Fitting an antibody to the charged surface of RelE

How do you grip a surface that is both charged and oily? This site on the bacterial addiction module toxin RelE mixes lysines and arginines with an aspartate and several hydrophobic side chains. Charged groups are comfortable in water, so a binder has to compensate for any water it strips from them.

The target sequence is: MSYRIIPADNFSRELKRLTKKYPSLKEEIKEISNILLNKPKTGTPIGHGCYKVRLSTPDKPGGKSKGFRLITYIVSKKEIIFLLSIYDKSEVSTLKDWEIKLIIKELDNIIV

The starting antibody Fv is: VH: QVQLQESGPGLVKPSETLSLTCTVSGFIPRDDEDHWVRQAPGKGLEWLGVIDEDQFEDYNTPFTSRLTISVDTSKNQFSLKLSSVTAADTAVYYCARGRWDTFEHWGQGTLVTVSS VL: EIVLTQSPDFQSVTPKEKVTITCRASQSVVFSFHWYQQKPDQSPKLLIKHNSFLFSGIPSRFSGSGSGTDFTLTINSLEAEDAATYYCQQEFILETTFGQGTKLEIK

This is the structural model for those sequences.
């Protein structure tokens, strides 16, 4: 049995906006998704089963430190990787703990 | 409940433009995308393109030169125009509303025949 | 550009049998994979979302499995009303592809 990726509504909304501005982000998301399917706990742990992954894209100068942040939530018992949020680091300094918890709360319907 | 209804001419002559409208009724739309999908007689489903609330549009590659999708948010309508049609464009045309990555709502479909 | 190839194209089936339909992707499907049912003269209906989650109102005899490039729809005890054409779908950021369809008919 292998992991599957499920984008949260919040992530999908954010990604749609960002890919309009940065078209090459679409390929970066595809690449990181393949990595996550093989290594679900990729990135820096940030608590609550969540990880932060740093991404960059040719359409946005400044390497990974100034690129994007992807927040994942791993439900190991169900072998699900939720994509919770993606944001442009130049627009958002960091995602707060309560914001992450709120996004996770809206996933309860999917986990059932 | 969200309901979608296709409307437009059922017969179009070769080389002319096929024009259809989808009217959406029911709940006030969320951040859904509006799609056109067609099905030639006896064939499978073929995705044509999408438009969203910000009028961002994207088209299936074979149709990029012939297809235009537009939206009128004041009337809850979105439209399809397919130019330079041939008999190969004869199909049932569906409008569908996706919630991100799934097509949960489909219209009844309308048959458009391309014939002289 | 992902191509989805279903097998079989057509199958004549008997009620109460277990039926298996496969869908193979030309590239790994990493985001969204779904199944639709289309009965004769009807529009398609969502059947299974995200590989294996039954959509609301769908009977439990339907199940989905698979990941990567190989996906399976199973009907564990076919009912006469399940005579339909079944389509797999993948989507990645507003780009969508359907399989060519698998038609099930009752013997």
């Amino acid at each position: 049995m292998s992991y599957r990726i499920i984008p949260a509504d919040n992530f999908s909304r954010e990604l749609k906006r960002l890919t309009k501005k940065y078209p090459s982000l679409k390929e970066e998301i595809k690449e990181i998704s393949n990595i996550l399917l093989n290594k679900p706990k990729t990135g820096t742990p940030i608590g609550h089963g969540c990880y932060k992954v740093r991404l960059s894209t040719p359409d946005k100068p400044g390497g990974k430190s100034k690129g994007f942040r992807l927040i994942t939530y791993i439900v190991s018992k169900k072998e699900i990787i939720f994509l919770l949020s993606i944001y442009d680091k130049s627009e958002v300094s960091t995602l707060k703990d309560w914001e992450i918890k709120l996004i996770i709360k809206e996933l309860d319907n999917i986990i059932v | 409940q969200v309901q979608l209804q296709e409307s437009g001419p059922g017969l179009v002559k070769p080389s002319e433009t096929l024009s259809l409208t989808c009217t959406v009724s029911g709940f006030i739309p969320r951040d859904d995308e509006d799609h056109w999908v067609r099905q030639a007689p006896g064939k499978g489903l073929e995705w044509l393109g999408v438009i969203d609330e910000d009028q961002f549009e994207d088209y299936n590659t074979p149709f990029t030169s012939r297809l235009t999708i537009s939206v009128d948010t004041s009337k809850n309508q979105f439209s399809l125009k397919l130019s330079s049609v041939t008999a190969a464009d004869t199909a049932v045309y569906y409008c569908a509303r996706g919630r991100w990555d799934t097509f949960e709502h489909w219209g009844q479909g309308t048959l458009v025949t391309v014939s002289s | 550009e992902i191509v989805l190839t279903q097998s079989p194209d057509f199958q004549s089936v008997t009620p109460k049998e277990k039926v298996t339909i496969t869908c193979r992707a030309s590239q790994s499907v990493v985001f969204s994979f779904h199944w639709y049912q289309q009965k004769p003269d009807q529009s398609p209906k969502l059947l299974i979302k995200h590989n294996s989650f039954l959509f609301s109102g769908i009977p439990s005899r339907f199940s989905g499995s698979g990941s990567g490039t190989d996906f399976t729809l199973t009907i564990n005890s076919l009912e006469a009303e399940d005579a339909a054409t079944y389509y797999c779908q993948q989507e990645f950021i507003l780009e969508t592809t359907f399989g060519q369809g698998t038609k099930l008919e009752i013997k």

Binder residues carry HC or LC for heavy or light chain, and unprefixed residues belong to RelE. Numbering runs sequentially along each chain. Every structure here, and every verdict on binding, comes from computation rather than measurement. Each trial makes one mutation in the baseline, the best design so far.

Q: I'm tempted to drop LC Leu94Phe from the panel. Would that mean missing a better binder?

A: No, on this baseline predicted binding is about the same. The phenylalanine rests against Lys16 just as the leucine does, and the mutation is not kept.

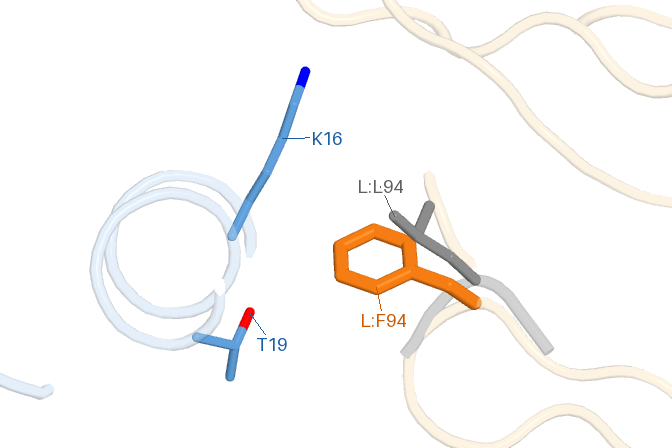
LC Leu94Phe beside Lys16 and Thr19, with the old side chain in gray, the new one in orange and target residues in blue. Each close-up shows one of several predicted models, with close polar atoms joined by dashes; some don't hold up in repeat predictions, and the text doesn't count them.

Q: What does HC Phe56Gln do to the interaction with the target?

A: Nothing notable; the modelled interaction holds. Glutamine preserves the ring's packing against Lys20 and adds a hydrogen bond to it, with no net advantage. The baseline stands.

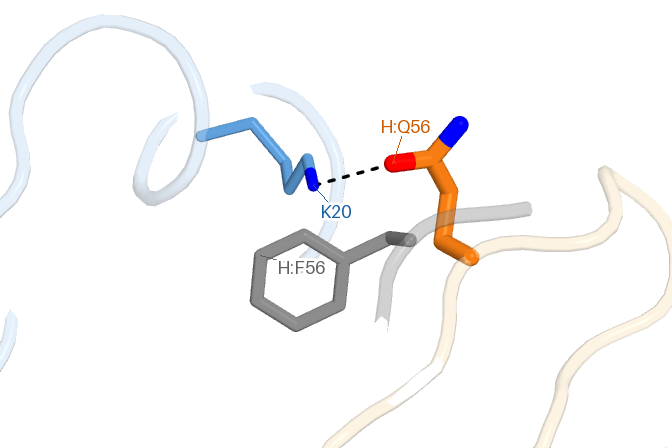
HC Phe56Gln next to Lys20.

Q: How does LC Phe53Val rate as a modification to binding?

A: Harmful, by prediction. The ring lies against Arg4 and Ile6 on a target strand, whereas valine only grazes Ile110. Packing at LC Leu94 and LC Glu95 also lapses. Valine is probably too short to reach the strand, and phenylalanine stays.

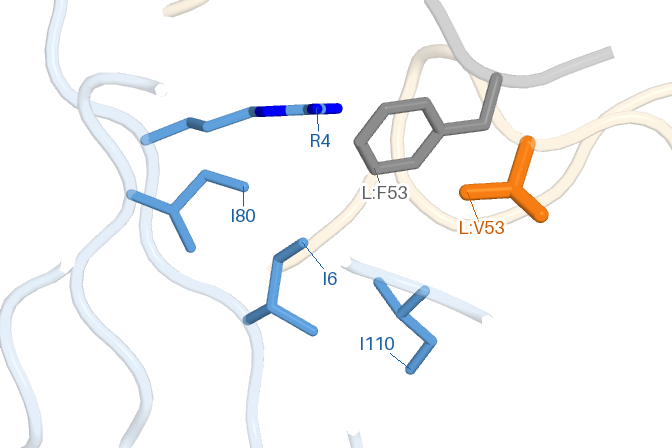
LC Phe53Val with Arg4, Ile6, Ile80 and Ile110.

Q: What happens to binding in the HC Trp100Asn variant?

A: It is predicted to stay put. This CDR-H3 tryptophan hydrogen-bonds to Asp9 and covers Asp9, Ser12, Arg13 and Lys16. Asparagine instead hydrogen-bonds to Asp9, Ser12 and the Pro7 backbone. The large ring appears dispensable, though the baseline retains it.

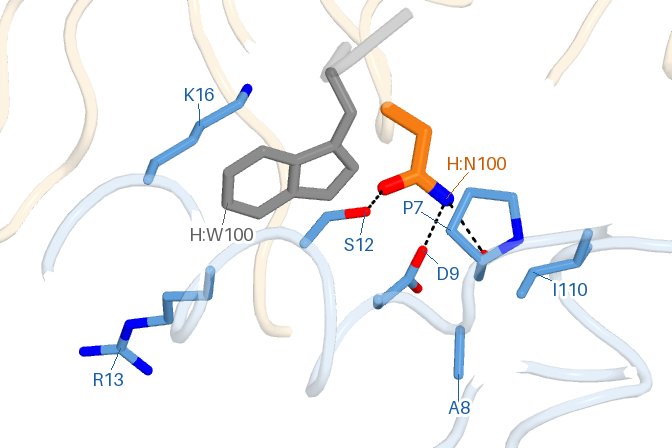
HC Trp100Asn among Pro7, Asp9, Ser12, Arg13 and Lys16.

Q: Would dropping HC Glu53Ile mean missing a better binder?

A: No, it is expected to bind about the same. The glutamate only brushes Lys16 and isoleucine finds no lasting partner, so little seems to be at stake. The baseline is unchanged.

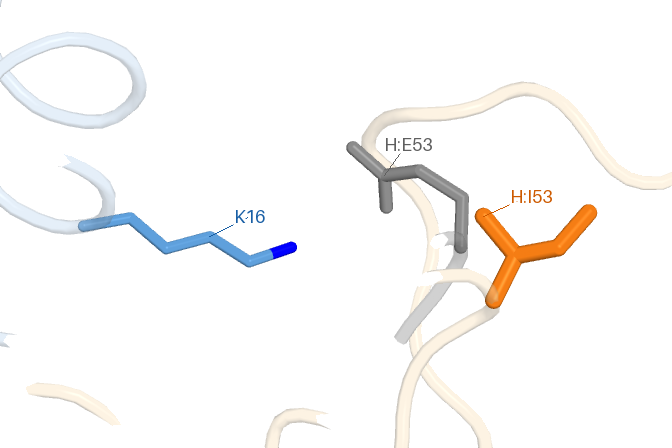
HC Glu53Ile shown with Lys16.

Q: What does LC Gln27Tyr do to the interaction?

A: The computed interaction holds. Glutamine's hydrogen bond to Lys30 gives way to a glancing touch from tyrosine, suggesting that the bond contributes little. The mutation is set aside.

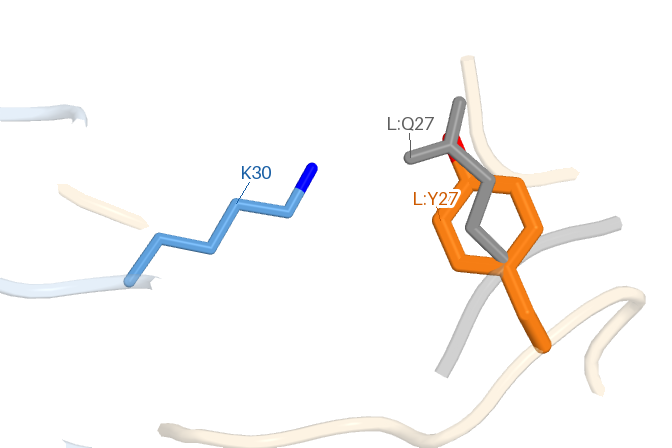
LC Gln27Tyr near Lys30.

Q: How would you rate LC Phe92Leu?

A: The prediction is that it harms binding. In CDR-L3, phenylalanine spans Lys26, Ile29 and Lys30 along a helix, while leucine reaches only Lys26. LC Ser67 also loses its hydrogen bond to Ser2. Being hydrophobic seems insufficient without the ring's breadth, so phenylalanine remains.

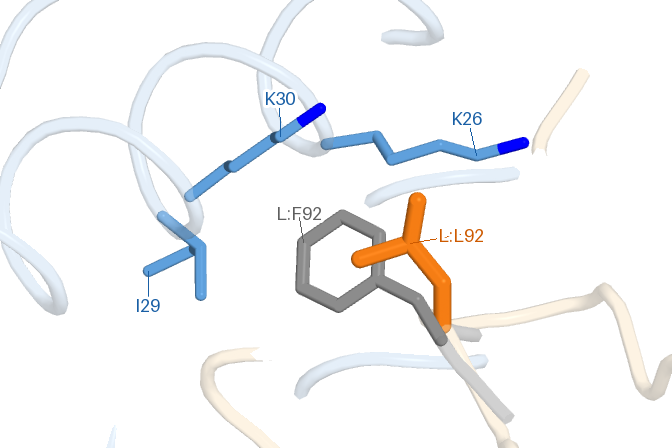
LC Phe92Leu alongside Lys26, Ile29 and Lys30.

Q: What happens to binding with HC Trp100Ser?

A: Predicted binding stays level. Serine replaces all of tryptophan's contacts with a hydrogen bond to Ser12, and the contacts don't explain why losing so much costs so little. The starting design is still the baseline.

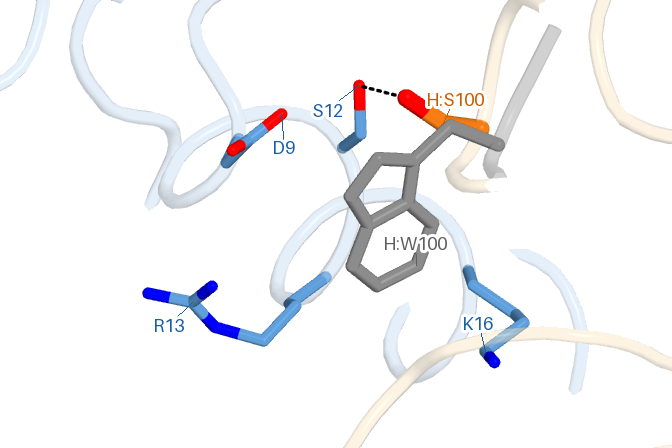
HC Trp100Ser with Asp9, Ser12, Arg13 and Lys16.

Q: If I leave out LC Ser52Asp, do I miss a better binder?

A: No, modelled binding is much the same. A hydrogen bond to Arg4 becomes a salt bridge, while elsewhere LC Gln27 and LC Leu94 lose contacts. The cost of pulling water off the charges may cancel their attraction. Serine stays.

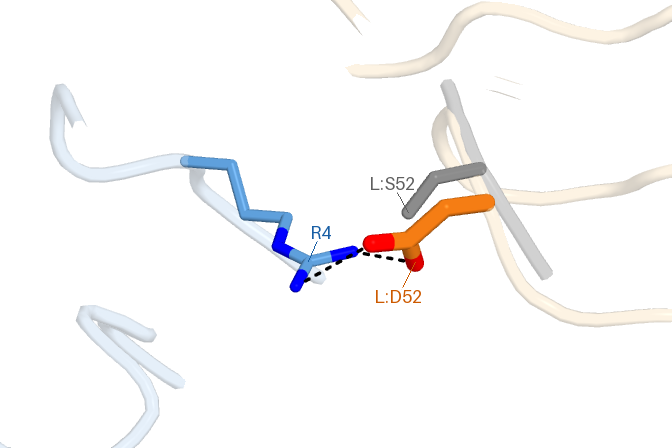
LC Ser52Asp beside Arg4.

Q: What does HC Glu33His do to the interaction?

A: It tightens the predicted interaction and joins the baseline. In CDR-H1, a salt bridge to Lys16 becomes a hydrogen bond. HC Asp52 already pairs with that lysine, so a neutral partner may suit it better than a second acid. That reading is tentative, since other contacts shift too: LC Phe53 gains packing against Ile111, while like charges draw close at Arg13 and Asp9.

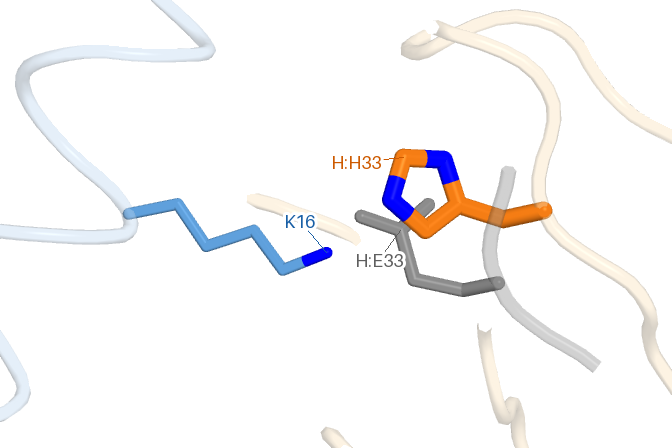
HC Glu33His next to Lys16.

Q: How does LC Val30Arg rate?

A: Harmful to computed binding. Valine sits against Ser33. Arginine keeps that contact but also presses against Lys30, which loses its hydrogen bond to LC Gln27. Repulsion between the positive charges is a plausible cause, and valine is retained.

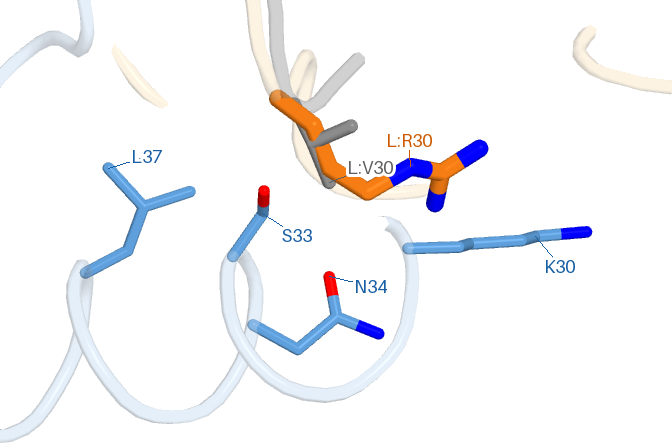
LC Val30Arg with Lys30, Ser33, Asn34 and Leu37.

Q: What happens to binding when LC Leu94Phe is made on the current baseline?

A: It is predicted to go up, and the mutation is carried forward. Leucine meets only Lys16, but the ring now reaches Ser12 and Leu15 as well. HC His33 also settles against Lys16, while HC Trp100 trades Arg13 and Lys16 for Pro7. The only sequence difference from the earlier, neutral attempt is HC Glu33His, so the benefit appears to depend on it.

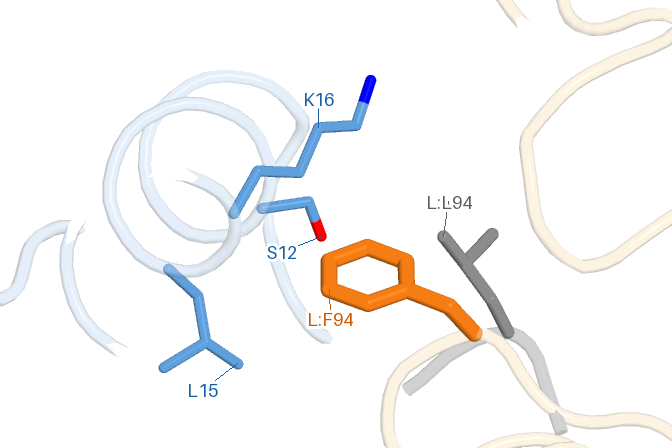
LC Leu94Phe among Ser12, Leu15 and Lys16.

Q: I'm tempted to skip LC Ile93Trp. Would I miss a better binder?

A: No, expected binding is about equal. Isoleucine touches Leu15, Lys26 and Ile29. Tryptophan gives up Ile29 and adds Ser12 and Lys16, but HC His33 stops packing against Lys16. Contact seems to be merely redistributed, and the baseline stands.

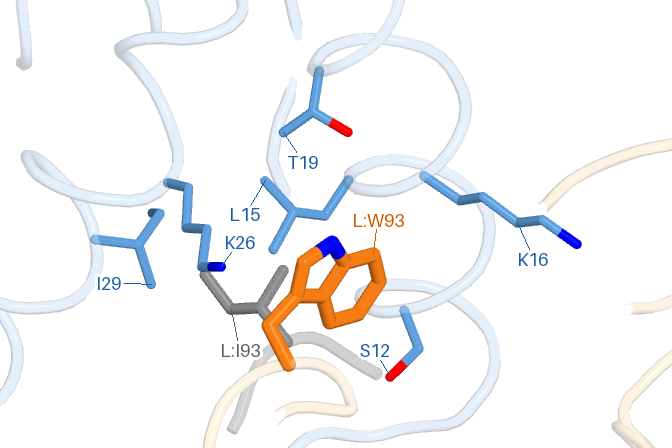
LC Ile93Trp with Ser12, Leu15, Lys16, Lys26 and Ile29.

Q: What does HC Arg30Lys do to the interaction?

A: Nothing notable is predicted. Both side chains are positive and neither keeps a steady hold on RelE. Arginine remains.

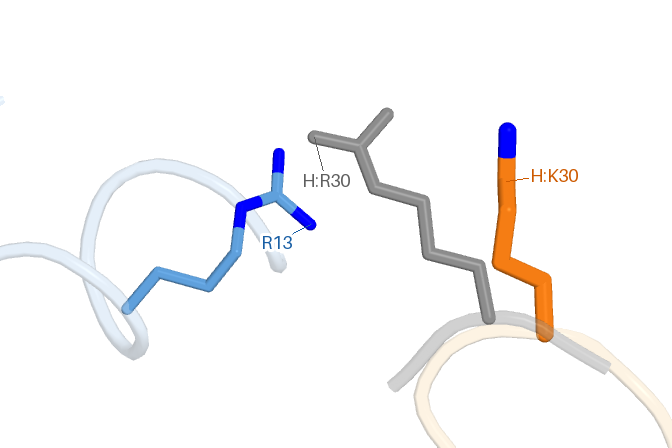
HC Arg30Lys shown with Arg13.

Q: How would you rate HC Arg99Tyr?

A: Very harmful, with a large fall in predicted binding. This CDR-H3 arginine forms a salt bridge with Asp9. Tyrosine touches and hydrogen-bonds to the aspartate but cannot balance its charge, which probably explains the loss. HC His33, HC Trp100 and LC Phe53 also shed packing. Arginine is kept.

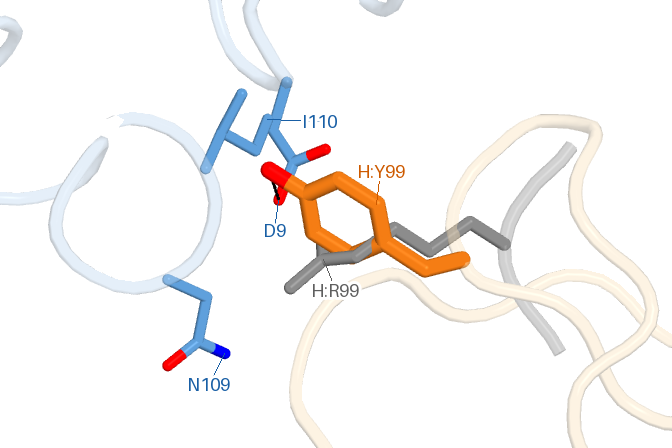
HC Arg99Tyr near Asp9, Asn109 and Ile110.

Q: What happens to binding in the LC Ile93Pro variant?

A: It is expected to go down. Proline still touches Leu15 and makes a backbone hydrogen bond to Lys26, but packing against Lys26 and Ile29 disappears. LC Phe92 slips off Lys26 too. The lost packing around that lysine may outweigh its new salt bridge with HC Asp58. Isoleucine stays.

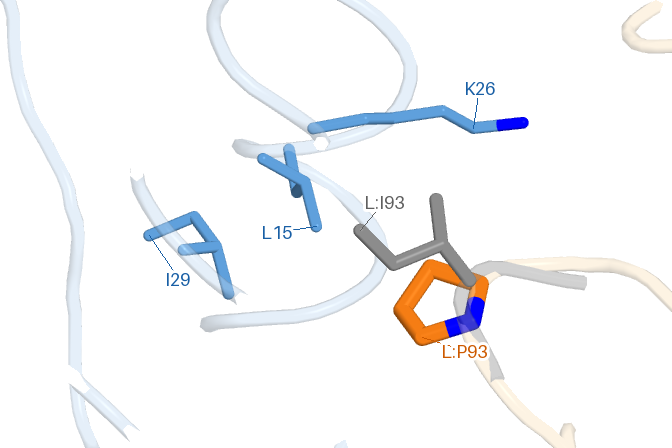
LC Ile93Pro beside Leu15, Lys26 and Ile29.

Q: Would dropping LC Ile93Leu cost me a better binder?

A: No, computed binding is about the same. Leucine lets go of Leu15 but still lies against Lys26 and Ile29. Isoleucine, tryptophan and leucine all share the Lys26 packing that proline lacks, so that may be what matters here. The baseline is unchanged.

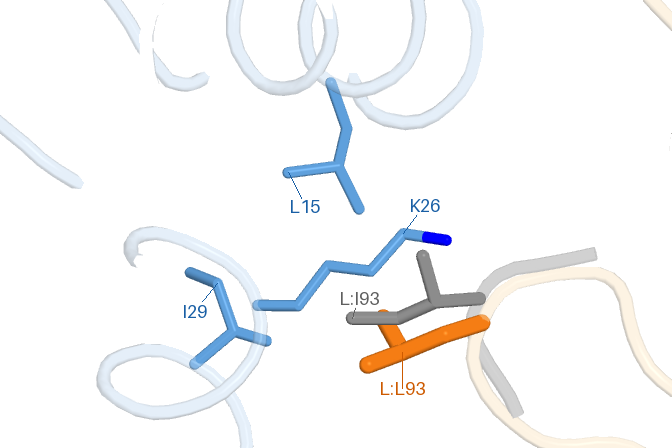
LC Ile93Leu beside Leu15, Lys26 and Ile29.

The best design carries HC Glu33His and LC Leu94Phe, and is predicted to bind far better than the start. Its sequence is: VH: QVQLQESGPGLVKPSETLSLTCTVSGFIPRDDHDHWVRQAPGKGLEWLGVIDEDQFEDYNTPFTSRLTISVDTSKNQFSLKLSSVTAADTAVYYCARGRWDTFEHWGQGTLVTVSS VL: EIVLTQSPDFQSVTPKEKVTITCRASQSVVFSFHWYQQKPDQSPKLLIKHNSFLFSGIPSRFSGSGSGTDFTLTINSLEAEDAATYYCQQEFIFETTFGQGTKLEIK

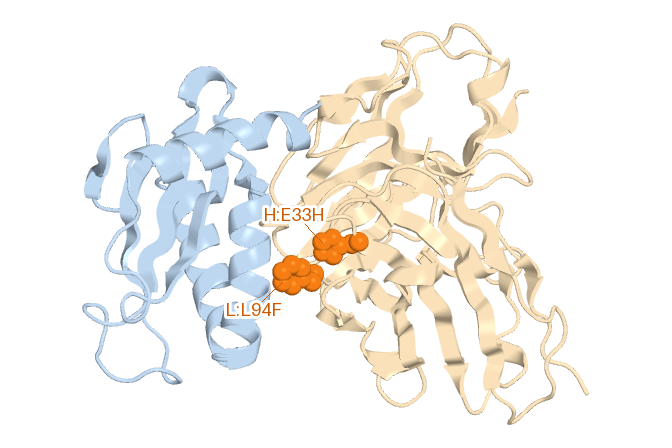
The whole final complex, with RelE in pale blue, the binder in pale orange and the side chains changed by HC Glu33His and LC Leu94Phe as orange spheres.

So what does RelE want from a binder? The predictions most strongly favor a positive partner for Asp9, supplied by HC Arg99. They also favor aromatic rings at LC 53, near the target's strands and C-terminal end, and at LC 92, across Lys26 and Lys30. Around Lys16, they prefer histidine at HC 33 and, once it is present, phenylalanine at LC 94. LC 93 accepts several hydrophobic side chains that reach Lys26. LC Phe31 covers a hydrophobic patch including Ile5, Phe11 and Leu83, though no trial tests it.

The predictions argue against shrinking the rings at LC 53 and LC 92, placing a positive charge at LC 30, or putting proline at LC 93. They are tolerant at HC 56 and HC 100, and they do not reward every salt bridge: adding one at LC 52 leaves modelled binding level, while trading one for a hydrogen bond at HC 33 improves it.